Mutating a minibinder against a fungal RNase H domain protein

The target is an RNase H type-1 domain-containing protein from the Botryosphaeriaceae, a family of fungi. Its site is a mostly helical surface mixing hydrophobic and charged side chains, with strands alongside. All structures and binding effects here come from computation, not from measurement.

Target sequence: MDNDASIEFAQAAQPASVMTVYADGSYNEGKPGEARKLGWAAVWKDLVAPMPEHWAHDEGSVVVEGARSGRTHHSLIREAELRGLKTGLNNVLMWRPDAVDTVFVLTDSFAALTLVKSWVEGAAAGPDEPILVQMKYLAGRLHEQGVAVTLRWLKSRSRVDGHDVADVWARMASGAGPEMSHDYYARHYEVRLLVQQQANWEKKKNEALDGKFPANWIFLSFSQ

Starting binder, 93 residues: MASVFLNYQDALAYVLVAAGFTPEEIYPYLDYFFKKVKKPARNIEEFVELSHSVIDEIIDDAADRQSERTGRDREELKEEMEELRDEALAEYR

Backbone model:
């Protein structure tokens, strides 16, 4: 499979009624004397005017200080992952084309998905509750529009998909990646992405076209 | 642009959770905020002004509801929520 075929595969693998968003979070401990930061990102393909090599994205960051300074690394990383999921849901609500009635938001964070599932089932969320309340609102708004939203876990070693792009943007947002984010993406990531897309073309096509998903899918559903 | 919007939405959610509202009670407040400030980021200064204004409206209504529910002084509750708002927004400086 050549480079042109891998680009065409990426475009053909997504039906017009489905929008897939990849979310990731990053925790940057910083060098000695530097502030610790959380970073997060969500990325997706523009379904109206798709550009094969371009990912739409949104990102954010926060400095680890105040109430966050006493939290464990595990808890901070989970917060970053949740903020990636929230960012994804928000951008779906803002930018989803009218034809899309099915949304997948993918994360490699089992801990974030477990917290969401537990909270939906009635467990206390602790310091992450404001994030979860916002996610519930966003999912509820999408549900009112007739949009099915699924949060899904994916293996963190998916090198040719949106997860790797989300990882790069999340790391840059936290300051863990190169400061020249656009140049870093163009030089190091796009070349690797194209090579890996060729190697993973048939797997990704089968998953998208088969219409079946792994048993680890989690449905996000809220009563109105 | 989008991250600035999320900062204000996050601050609002933080205030309402800290004030003891349930997710069901918070939903209409978040809906009001989203609809009133849901413009694509055209002008950061206008977005910031709208966000502050709408959050102040929500705090005013939320303080009334908490006062009615708890019997506490409305102005005291409002000041507490305003302090929480300022604390949350300071994280995004």
């Amino acid at each position: 499979m050549d480079n042109d075929a891998s680009i065409e595969f990426a475009q053909a693998a997504q039906p017009a009624s489905v929008m897939t968003v990849y979310a990731d979070g990053s925790y940057n401990e910083g060098k000695p004397g530097e502030a610790r930061k959380l970073g997060w990102a969500a990325v997706w393909k523009d379904l109206v005017a798709p550009m094969p090599e371009h990912w739409a994205h949104d990102e954010g960051s926060v400095v680890v200080e105040g109430a966050r300074s006493g939290r464990t690394h595990h808890s901070l990383i989970r917060e970053a992952e949740l903020r990636g999921l929230k960012t994804g849901l928000n951008n779906v609500l803002m930018w989803r084309p009218d034809a899309v009635d099915t949304v997948f938001v993918l994360t490699d964070s089992f801990a974030a998905l477990t917290l969401v599932k537990s909270w939906v089932e009635g467990a206390a969320a602790g310091p992450d509750e404001p994030i979860l309340v916002q996610m519930k609102y966003l999912a509820g708004r999408l549900h009112e529009q007739g949009v099915a939203v699924t949060l899904r876990w994916l293996k963190s070693r998916s090198r040719v998909d949106g997860h790797d792009v989300a990882d790069v943007w999340a790391r840059m947002a936290s300051g863990a990646g190169p400061e020249m984010s656009h140049d870093y993406y163009a030089r190091h990531y796009e070349v690797r992405l194209l090579v890996q897309q060729q190697a993973n073309w048939e797997k990704k096509k089968n998953e998208a076209l088969d219409g079946k998903f792994p048993a680890n899918w989690i449905f996000l559903s809220f009563s109105q | 642009m989008a991250s600035v919007f999320l900062n204000y939405q996050d601050a609002l959610a933080y205030v309402l959770v800290a004030a003891g509202f349930t997710p069901e009670e918070i939903y209409p407040y978040l809906d009001y905020f989203f609809k009133k400030v849901k413009k694509p980021a055209r002008n950061i200064e206008e977005f910031v002004e709208l966000s502050h204004s709408v959050i102040d409206e929500i705090i005013d209504d939320a303080a009334d509801r908490q006062s009615e529910r708890t019997g506490r002084d409305r102005e005291e509750l409002k000041e507490e929520m305003e302090e929480l708002r300022d604390e949350a927004l300071a994280e995004y400086r």

The binder's first two helices lie against the target helix carrying V133, Q134 and Y137, and also reach the one carrying R83, K86 and N90. Its C-terminal end lies near target E65 and R68. Each trial mutates the best design so far and is compared with it.

Trial 1 changes Y to L at position 27 and K to L at position 39, for a predicted gain. In helix 2, Y27 rested on target Y137 and hydrogen-bonded to E144 and the R141 backbone. L27 gives up those bonds and nestles against target K136, Y137 and F213, which suggests that nonpolar contact serves well here. L39, in a loop, newly reaches target K204, and the pose shifts, so the credit cannot be assigned. Both mutations are kept.

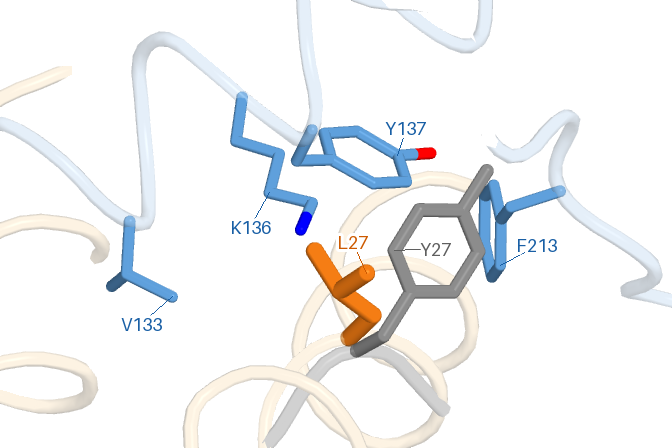
Y to L at position 27, overlaid near target V133, K136, Y137 and F213, with the old side chain gray, the new one orange and target residues blue. Throughout, dashed lines are the polar contacts of just the one model drawn; the text goes by what most predictions agree on, which may be fewer bonds.

Trial 2 tries Y to F at position 14 with A to G at position 41, and the result is a predicted loss. Either ring at 14 only grazes target P130, and neither residue at 41 holds a contact. The pose moves, however, and binder K38 loses its hydrogen bond to target N90 while Q9 and D31 lose packing. The cause may be indirect, and the pair is dropped.

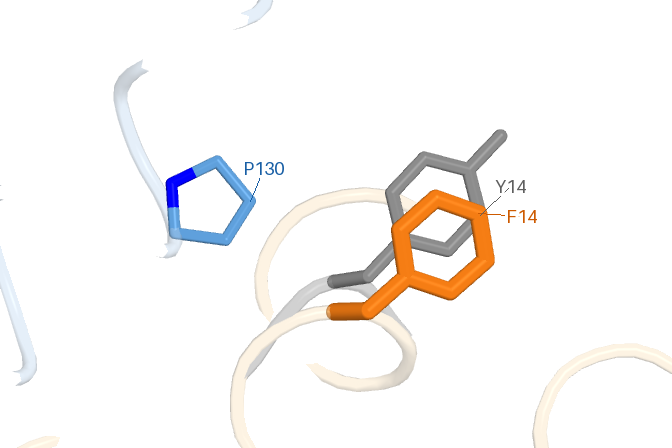
Y to F at position 14, beside target P130.

Trial 3, P to L at position 23, brings a large predicted loss. The proline in helix 2 sits against target W119, whereas the leucine variant cannot be placed reliably. Proline's compact ring may both fit this spot and shape the helix, so it stays.

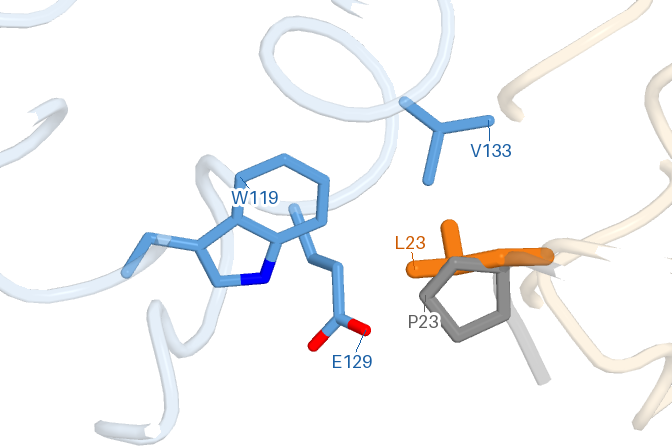
P to L at position 23, near target W119, E129 and V133.

Trial 4 combines M to Y at position 1 and V to Y at position 17, giving a predicted loss. Position 1 lets go of target A186. Y17 keeps valine's contacts with target E129 and P130 and adds a hydrogen bond to the G126 backbone, but the binder shifts, losing the bond from Q9 to target Q134 and the packing of L27 and D31 on target F213. The new bond apparently cannot make up for this, and neither mutation is kept.

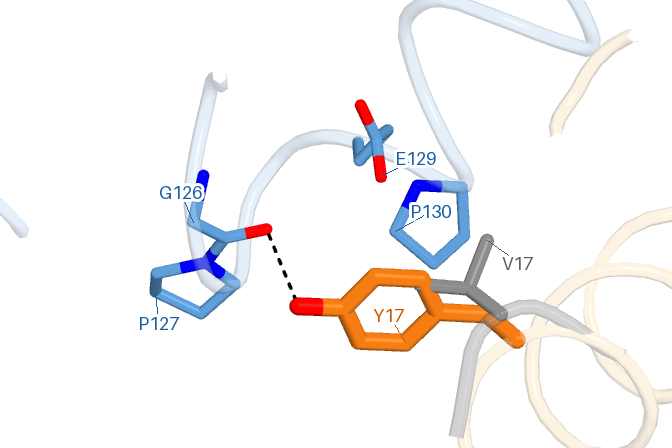
V to Y at position 17, with target G126, P127, E129 and P130.

In trial 5, D to T at position 31 causes a large predicted loss. The aspartate in helix 2 forms a salt bridge with target R141, hydrogen-bonds to Y137 and leans on Y137 and F213. With threonine, no dependable binding arrangement emerges. A neutral, branched side chain probably cannot stand in for the carboxylate, and D31 remains.

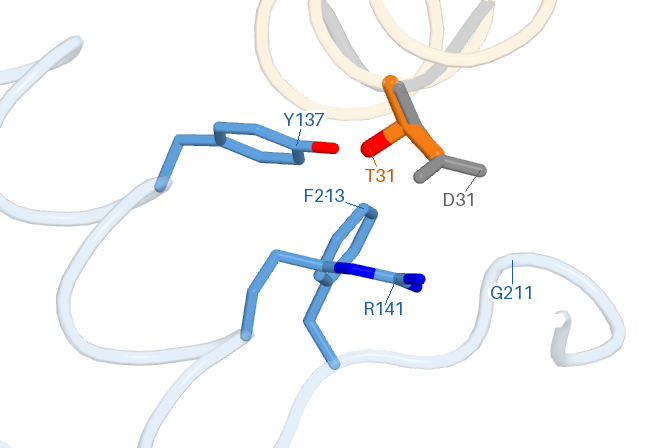
D to T at position 31, overlaid on the earlier pose near target Y137, R141 and F213.

Trial 6 changes A to G at position 2 and yields a predicted gain. Near the N-terminus, alanine brushes target E59 and glycine brushes D58, while binder R93 loses a backbone hydrogen bond to target S61. These contacts do not explain the gain, though a smaller, more flexible residue may let the chain end settle. G2 is carried forward.

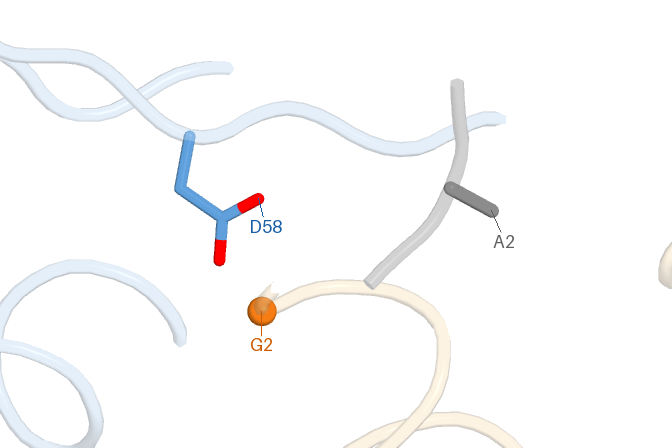
A to G at position 2, overlaid beside target D58.

Trial 7 makes Q to F at position 9, A to I at position 13 and E to K at position 45, at a large predicted loss. In helix 1, Q9 hydrogen-bonded to target Q134 and A13 tucked against P130 and Q134, while E45 had no lasting contact. The variant has no reliable pose. Crowding around target Q134 is plausible, but no single mutation can be blamed, and all are discarded.

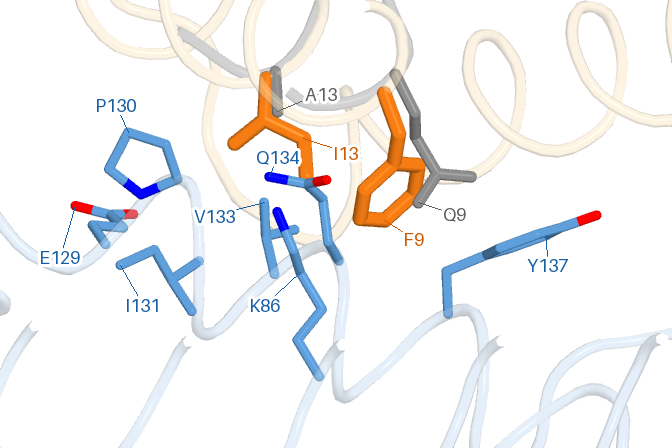
A to I at position 13 and Q to F at position 9, overlaid on the earlier pose near target P130, V133 and Q134.

Trial 8 makes Q to M at position 9, Y to Q at position 14 and K to M at position 38, and a predicted gain follows. M9 gives up the hydrogen bond to target Q134 but lies against both Q134 and L138. Q14 meets target P130 more fully than tyrosine did, and M38, in helix 2, trades a hydrogen bond to target N90 for contact with M94. Flexible, nonpolar methionines plausibly suit these hydrophobic neighbours, although no mutation is tested alone. All three join the best design so far.

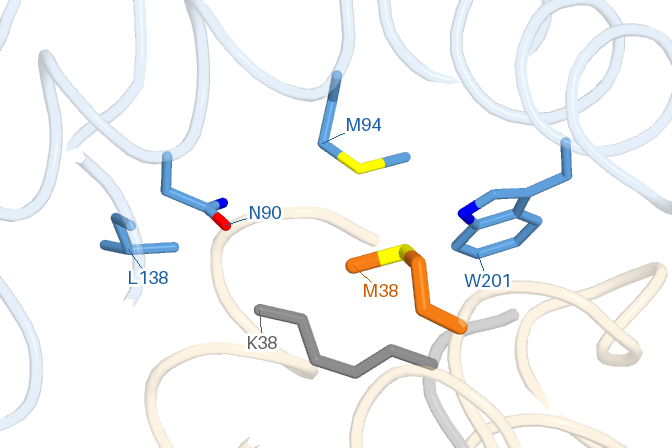
K to M at position 38, with target N90, M94, L138 and W201.

Trial 9 pairs M to W at position 1 with S to R at position 3, producing a large predicted loss. M1 had no steady partner by now, and W1 only skims target M94. S3 hydrogen-bonded to target D58 and the E59 backbone. R3 keeps the latter bond and adds a salt bridge to E59, but abandons D58. A short polar residue may fit this strand better, or the tryptophan may be too bulky. Both are dropped.

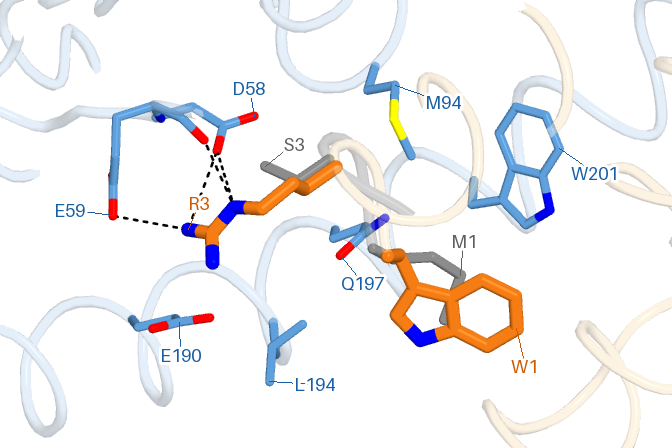
S to R at position 3 and M to W at position 1, near target D58, E59 and M94.

Trial 10, A to L at position 41 with R to D at position 42, leaves predicted binding about level. Neither original loop residue holds on to the target, nor does L41, and D42 just grazes target Q198. The loop seems to contribute little here, and the pair is not adopted.

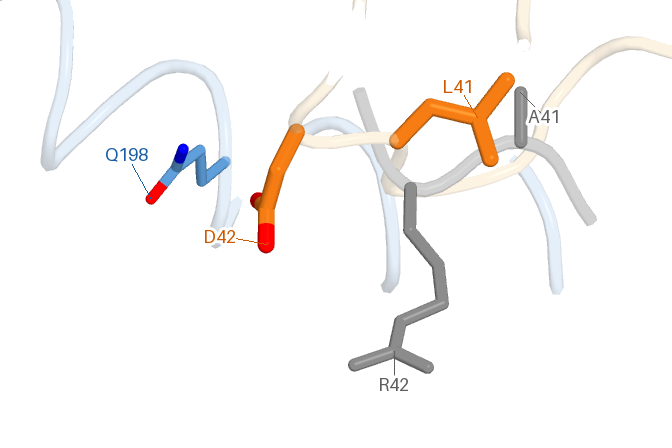
R to D at position 42 and A to L at position 41, overlaid near target Q198.

Trial 11 changes G to D at position 2 and Y to V at position 92, for a predicted loss. Where glycine lightly touched target D58 and N90, aspartate puts a negative charge beside the negative D58. At the other end, V92 lacks the tyrosine's contact with target V62, and binder R93 loses hold of target V63 and E65. Repulsion and lost packing could both contribute, and neither mutation is kept.

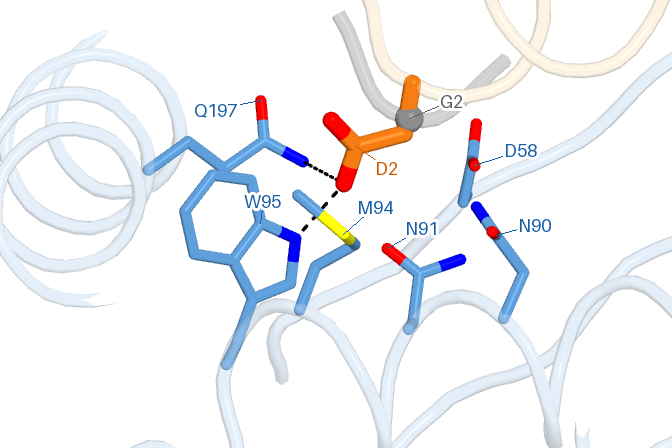
G to D at position 2, with target D58, N90 and M94.

Trial 12 tries G to R at position 2 and F to I at position 34, and the predicted loss is large. R2 makes only a glancing contact with target H182. In helix 2, F34 spanned target L93 and Y137, but I34 reaches only Y137, and binder L6 also comes away from target K86. Isoleucine may be too short to replace the ring, though the arginine could share the blame. The pair is set aside.

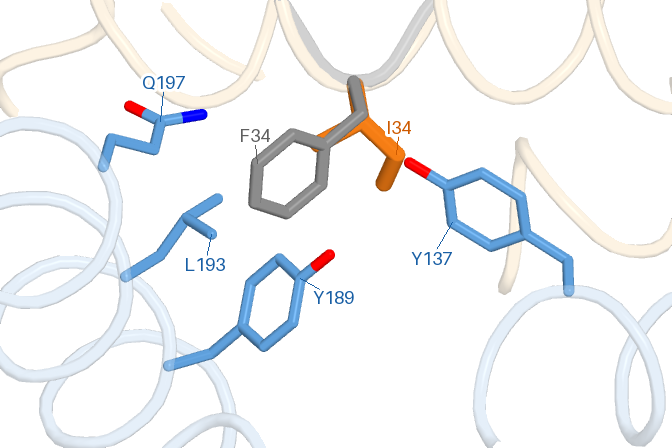
F to I at position 34, overlaid near target Y137, Y189, L193 and Q197.

Trial 13, L to A at position 30, also gives a large predicted loss. From the middle of helix 2, leucine covers target V133, Q134 and Y137, and without it the binder finds no convincing placement. Alanine's methyl group probably leaves a hollow in the heart of the interface. L30 stays.

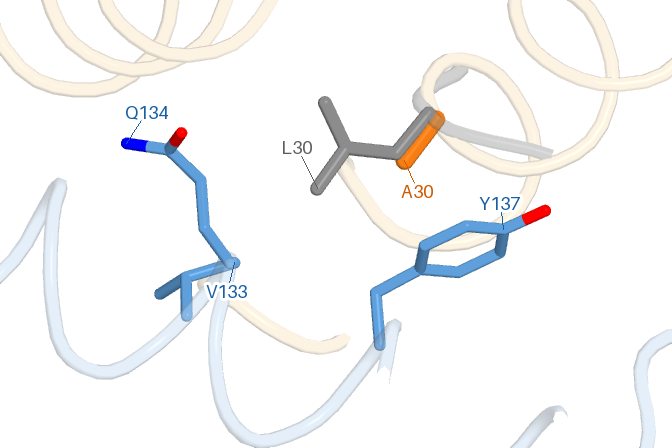
L to A at position 30, overlaid on the earlier pose with target V133, Q134 and Y137.

Trial 14 changes F to Y at position 34 and E to L at position 91, resulting in a predicted gain. Y34 preserves the ring contacts with target L93 and Y137. At the end of helix 4, E91 formed a salt bridge with target R68, whereas L91 rests on V63 and E65 and makes a backbone-to-backbone hydrogen bond with V63. This closer fit to the target strand is a plausible source of the gain, but it is not isolated. Both are carried forward.

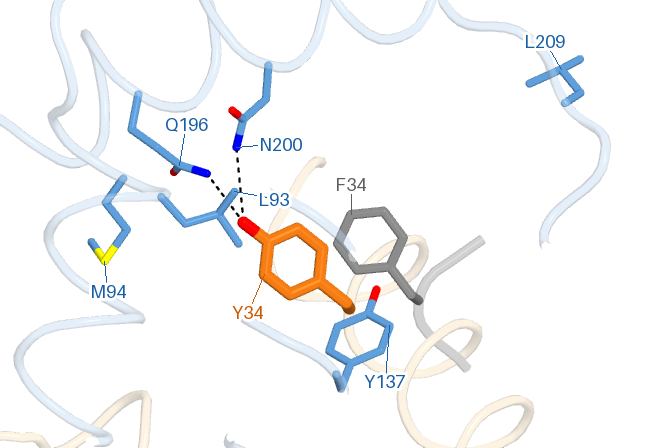
F to Y at position 34, with target L93, M94 and Y137.

In trial 15, P to L at position 40 makes essentially no predicted difference. Neither loop residue keeps contact with the target, and a new hydrogen bond from binder Y34 to target N90 brings no evident benefit. P40 is retained.

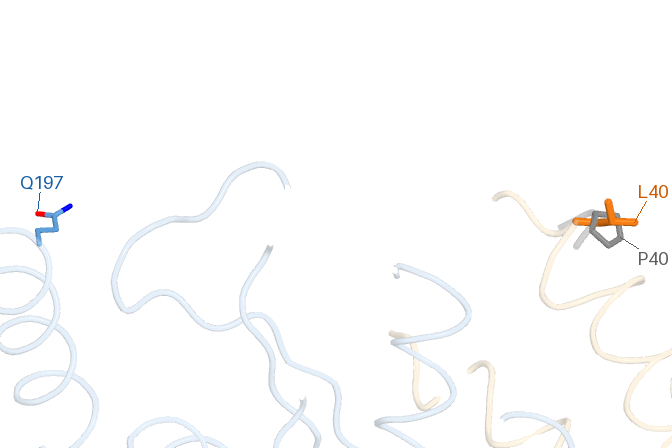
P to L at position 40, near target Q197.

Trial 16 makes L to H at position 27 and L to I at position 91, with a large predicted loss. H27 keeps leucine's target neighbours and adds a hydrogen bond to the V133 backbone. I91 touches target V62 but loses E65 and V63, backbone bond included. Despite new contacts elsewhere, binder M9, L30 and Y34 part from target L138, V133 and Y137 respectively. A polar ring at 27 or branching near the backbone at 91 may unsettle the fit, and both leucines stay.

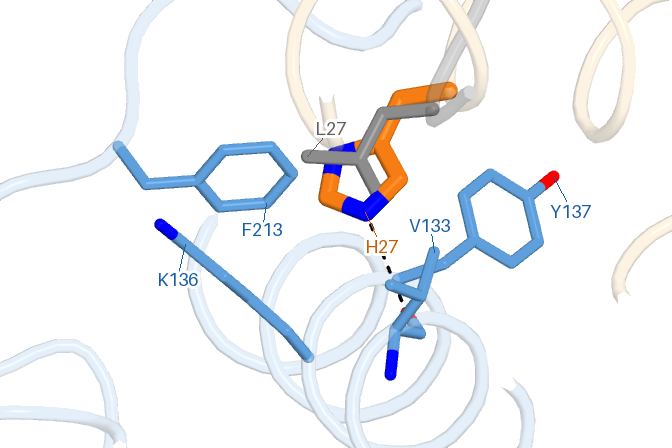
L to H at position 27, with target V133, K136, Y137 and F213.

Trial 17, R to W at position 93, leads to a predicted loss. The terminal arginine made backbone hydrogen bonds to target K37 and S61, lay on V63 and formed a salt bridge with E65. Tryptophan rests on K37 and V63 without those polar links, and the pose shifts, with binder L91 losing its packing on target V63. New hydrogen bonds from binder G2 and Y92 apparently fall short of compensating, so R93 is kept.

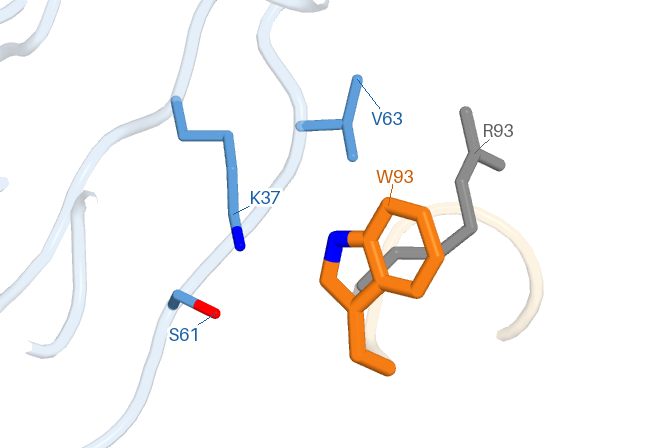
R to W at position 93, overlaid near target K37, S61 and V63.

Trial 18 combines V to M at position 17, I to T at position 26 and D to I at position 31, for a large predicted loss. V17 sat on target E129 and P130, I26 on V133, and D31 engaged Y137 and R141. The variant yields no trustworthy pose. Removing the carboxylate may be enough, as in trial 5, though the other mutations could add to it. None is adopted.

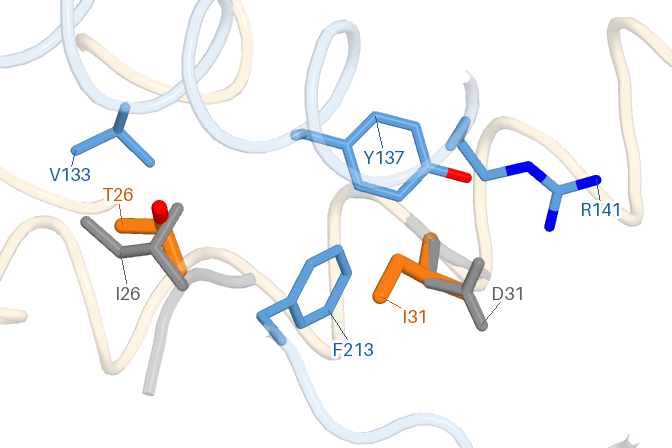
D to I at position 31 and I to T at position 26, overlaid on the earlier pose near target V133, Y137, R141 and F213.

The best design overall comes from trial 14 and carries G2, M9, Q14, L27, Y34, M38, L39 and L91. It shows a large predicted gain over the start, and its interface is modelled with confidence.

Final binder: MGSVFLNYMDALAQVLVAAGFTPEEILPYLDYFYKKVMLPARNIEEFVELSHSVIDEIIDDAADRQSERTGRDREELKEEMEELRDEALALYR

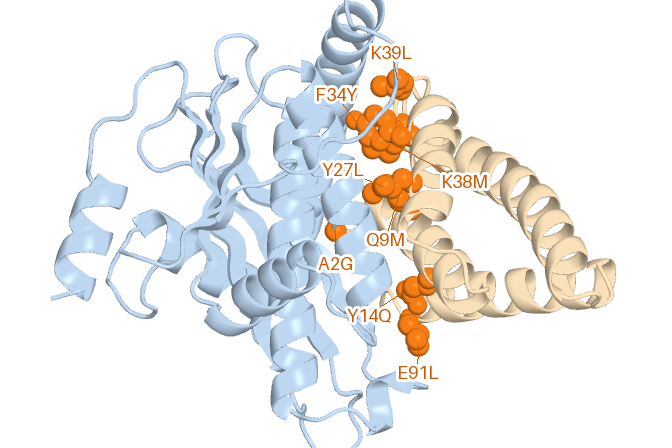
The whole final complex, with the target pale blue, the binder pale orange and side chains that differ from the start as orange spheres.

Against this target, the predictions favor a hydrophobic face on binder helix 2: proline at 23 against target W119, aliphatic I26, L27 and L30 over the stretch from target V133 to Y137, an aromatic ring at 34 spanning target L93 and Y137, and methionine at 38 on target M94. Aspartate at 31 supplies the partner for target R141. On helix 1, the favored design has L6 on target T87 and N90, M9 on target L138, and compact A13 and V17 near target P130, while D10 pairs with target R83 and K86. At the ends, it has glycine at 2, serine at 3, and L91, Y92 and R93 along the target strand, with the arginine meeting target E65.

The clearest things to avoid, each a predicted loss on its own, are leucine at 23, alanine at 30, threonine at 31 and tryptophan at 93. Combined mutations argue more tentatively against bulk near the N-terminus or at 13 and 17, charge at 2, and isoleucine at 34 or 91. The mutations tried in the loop from 40 to 42 offer no predicted gain, and an extra hydrogen bond or salt bridge seems of little use when it displaces existing contacts.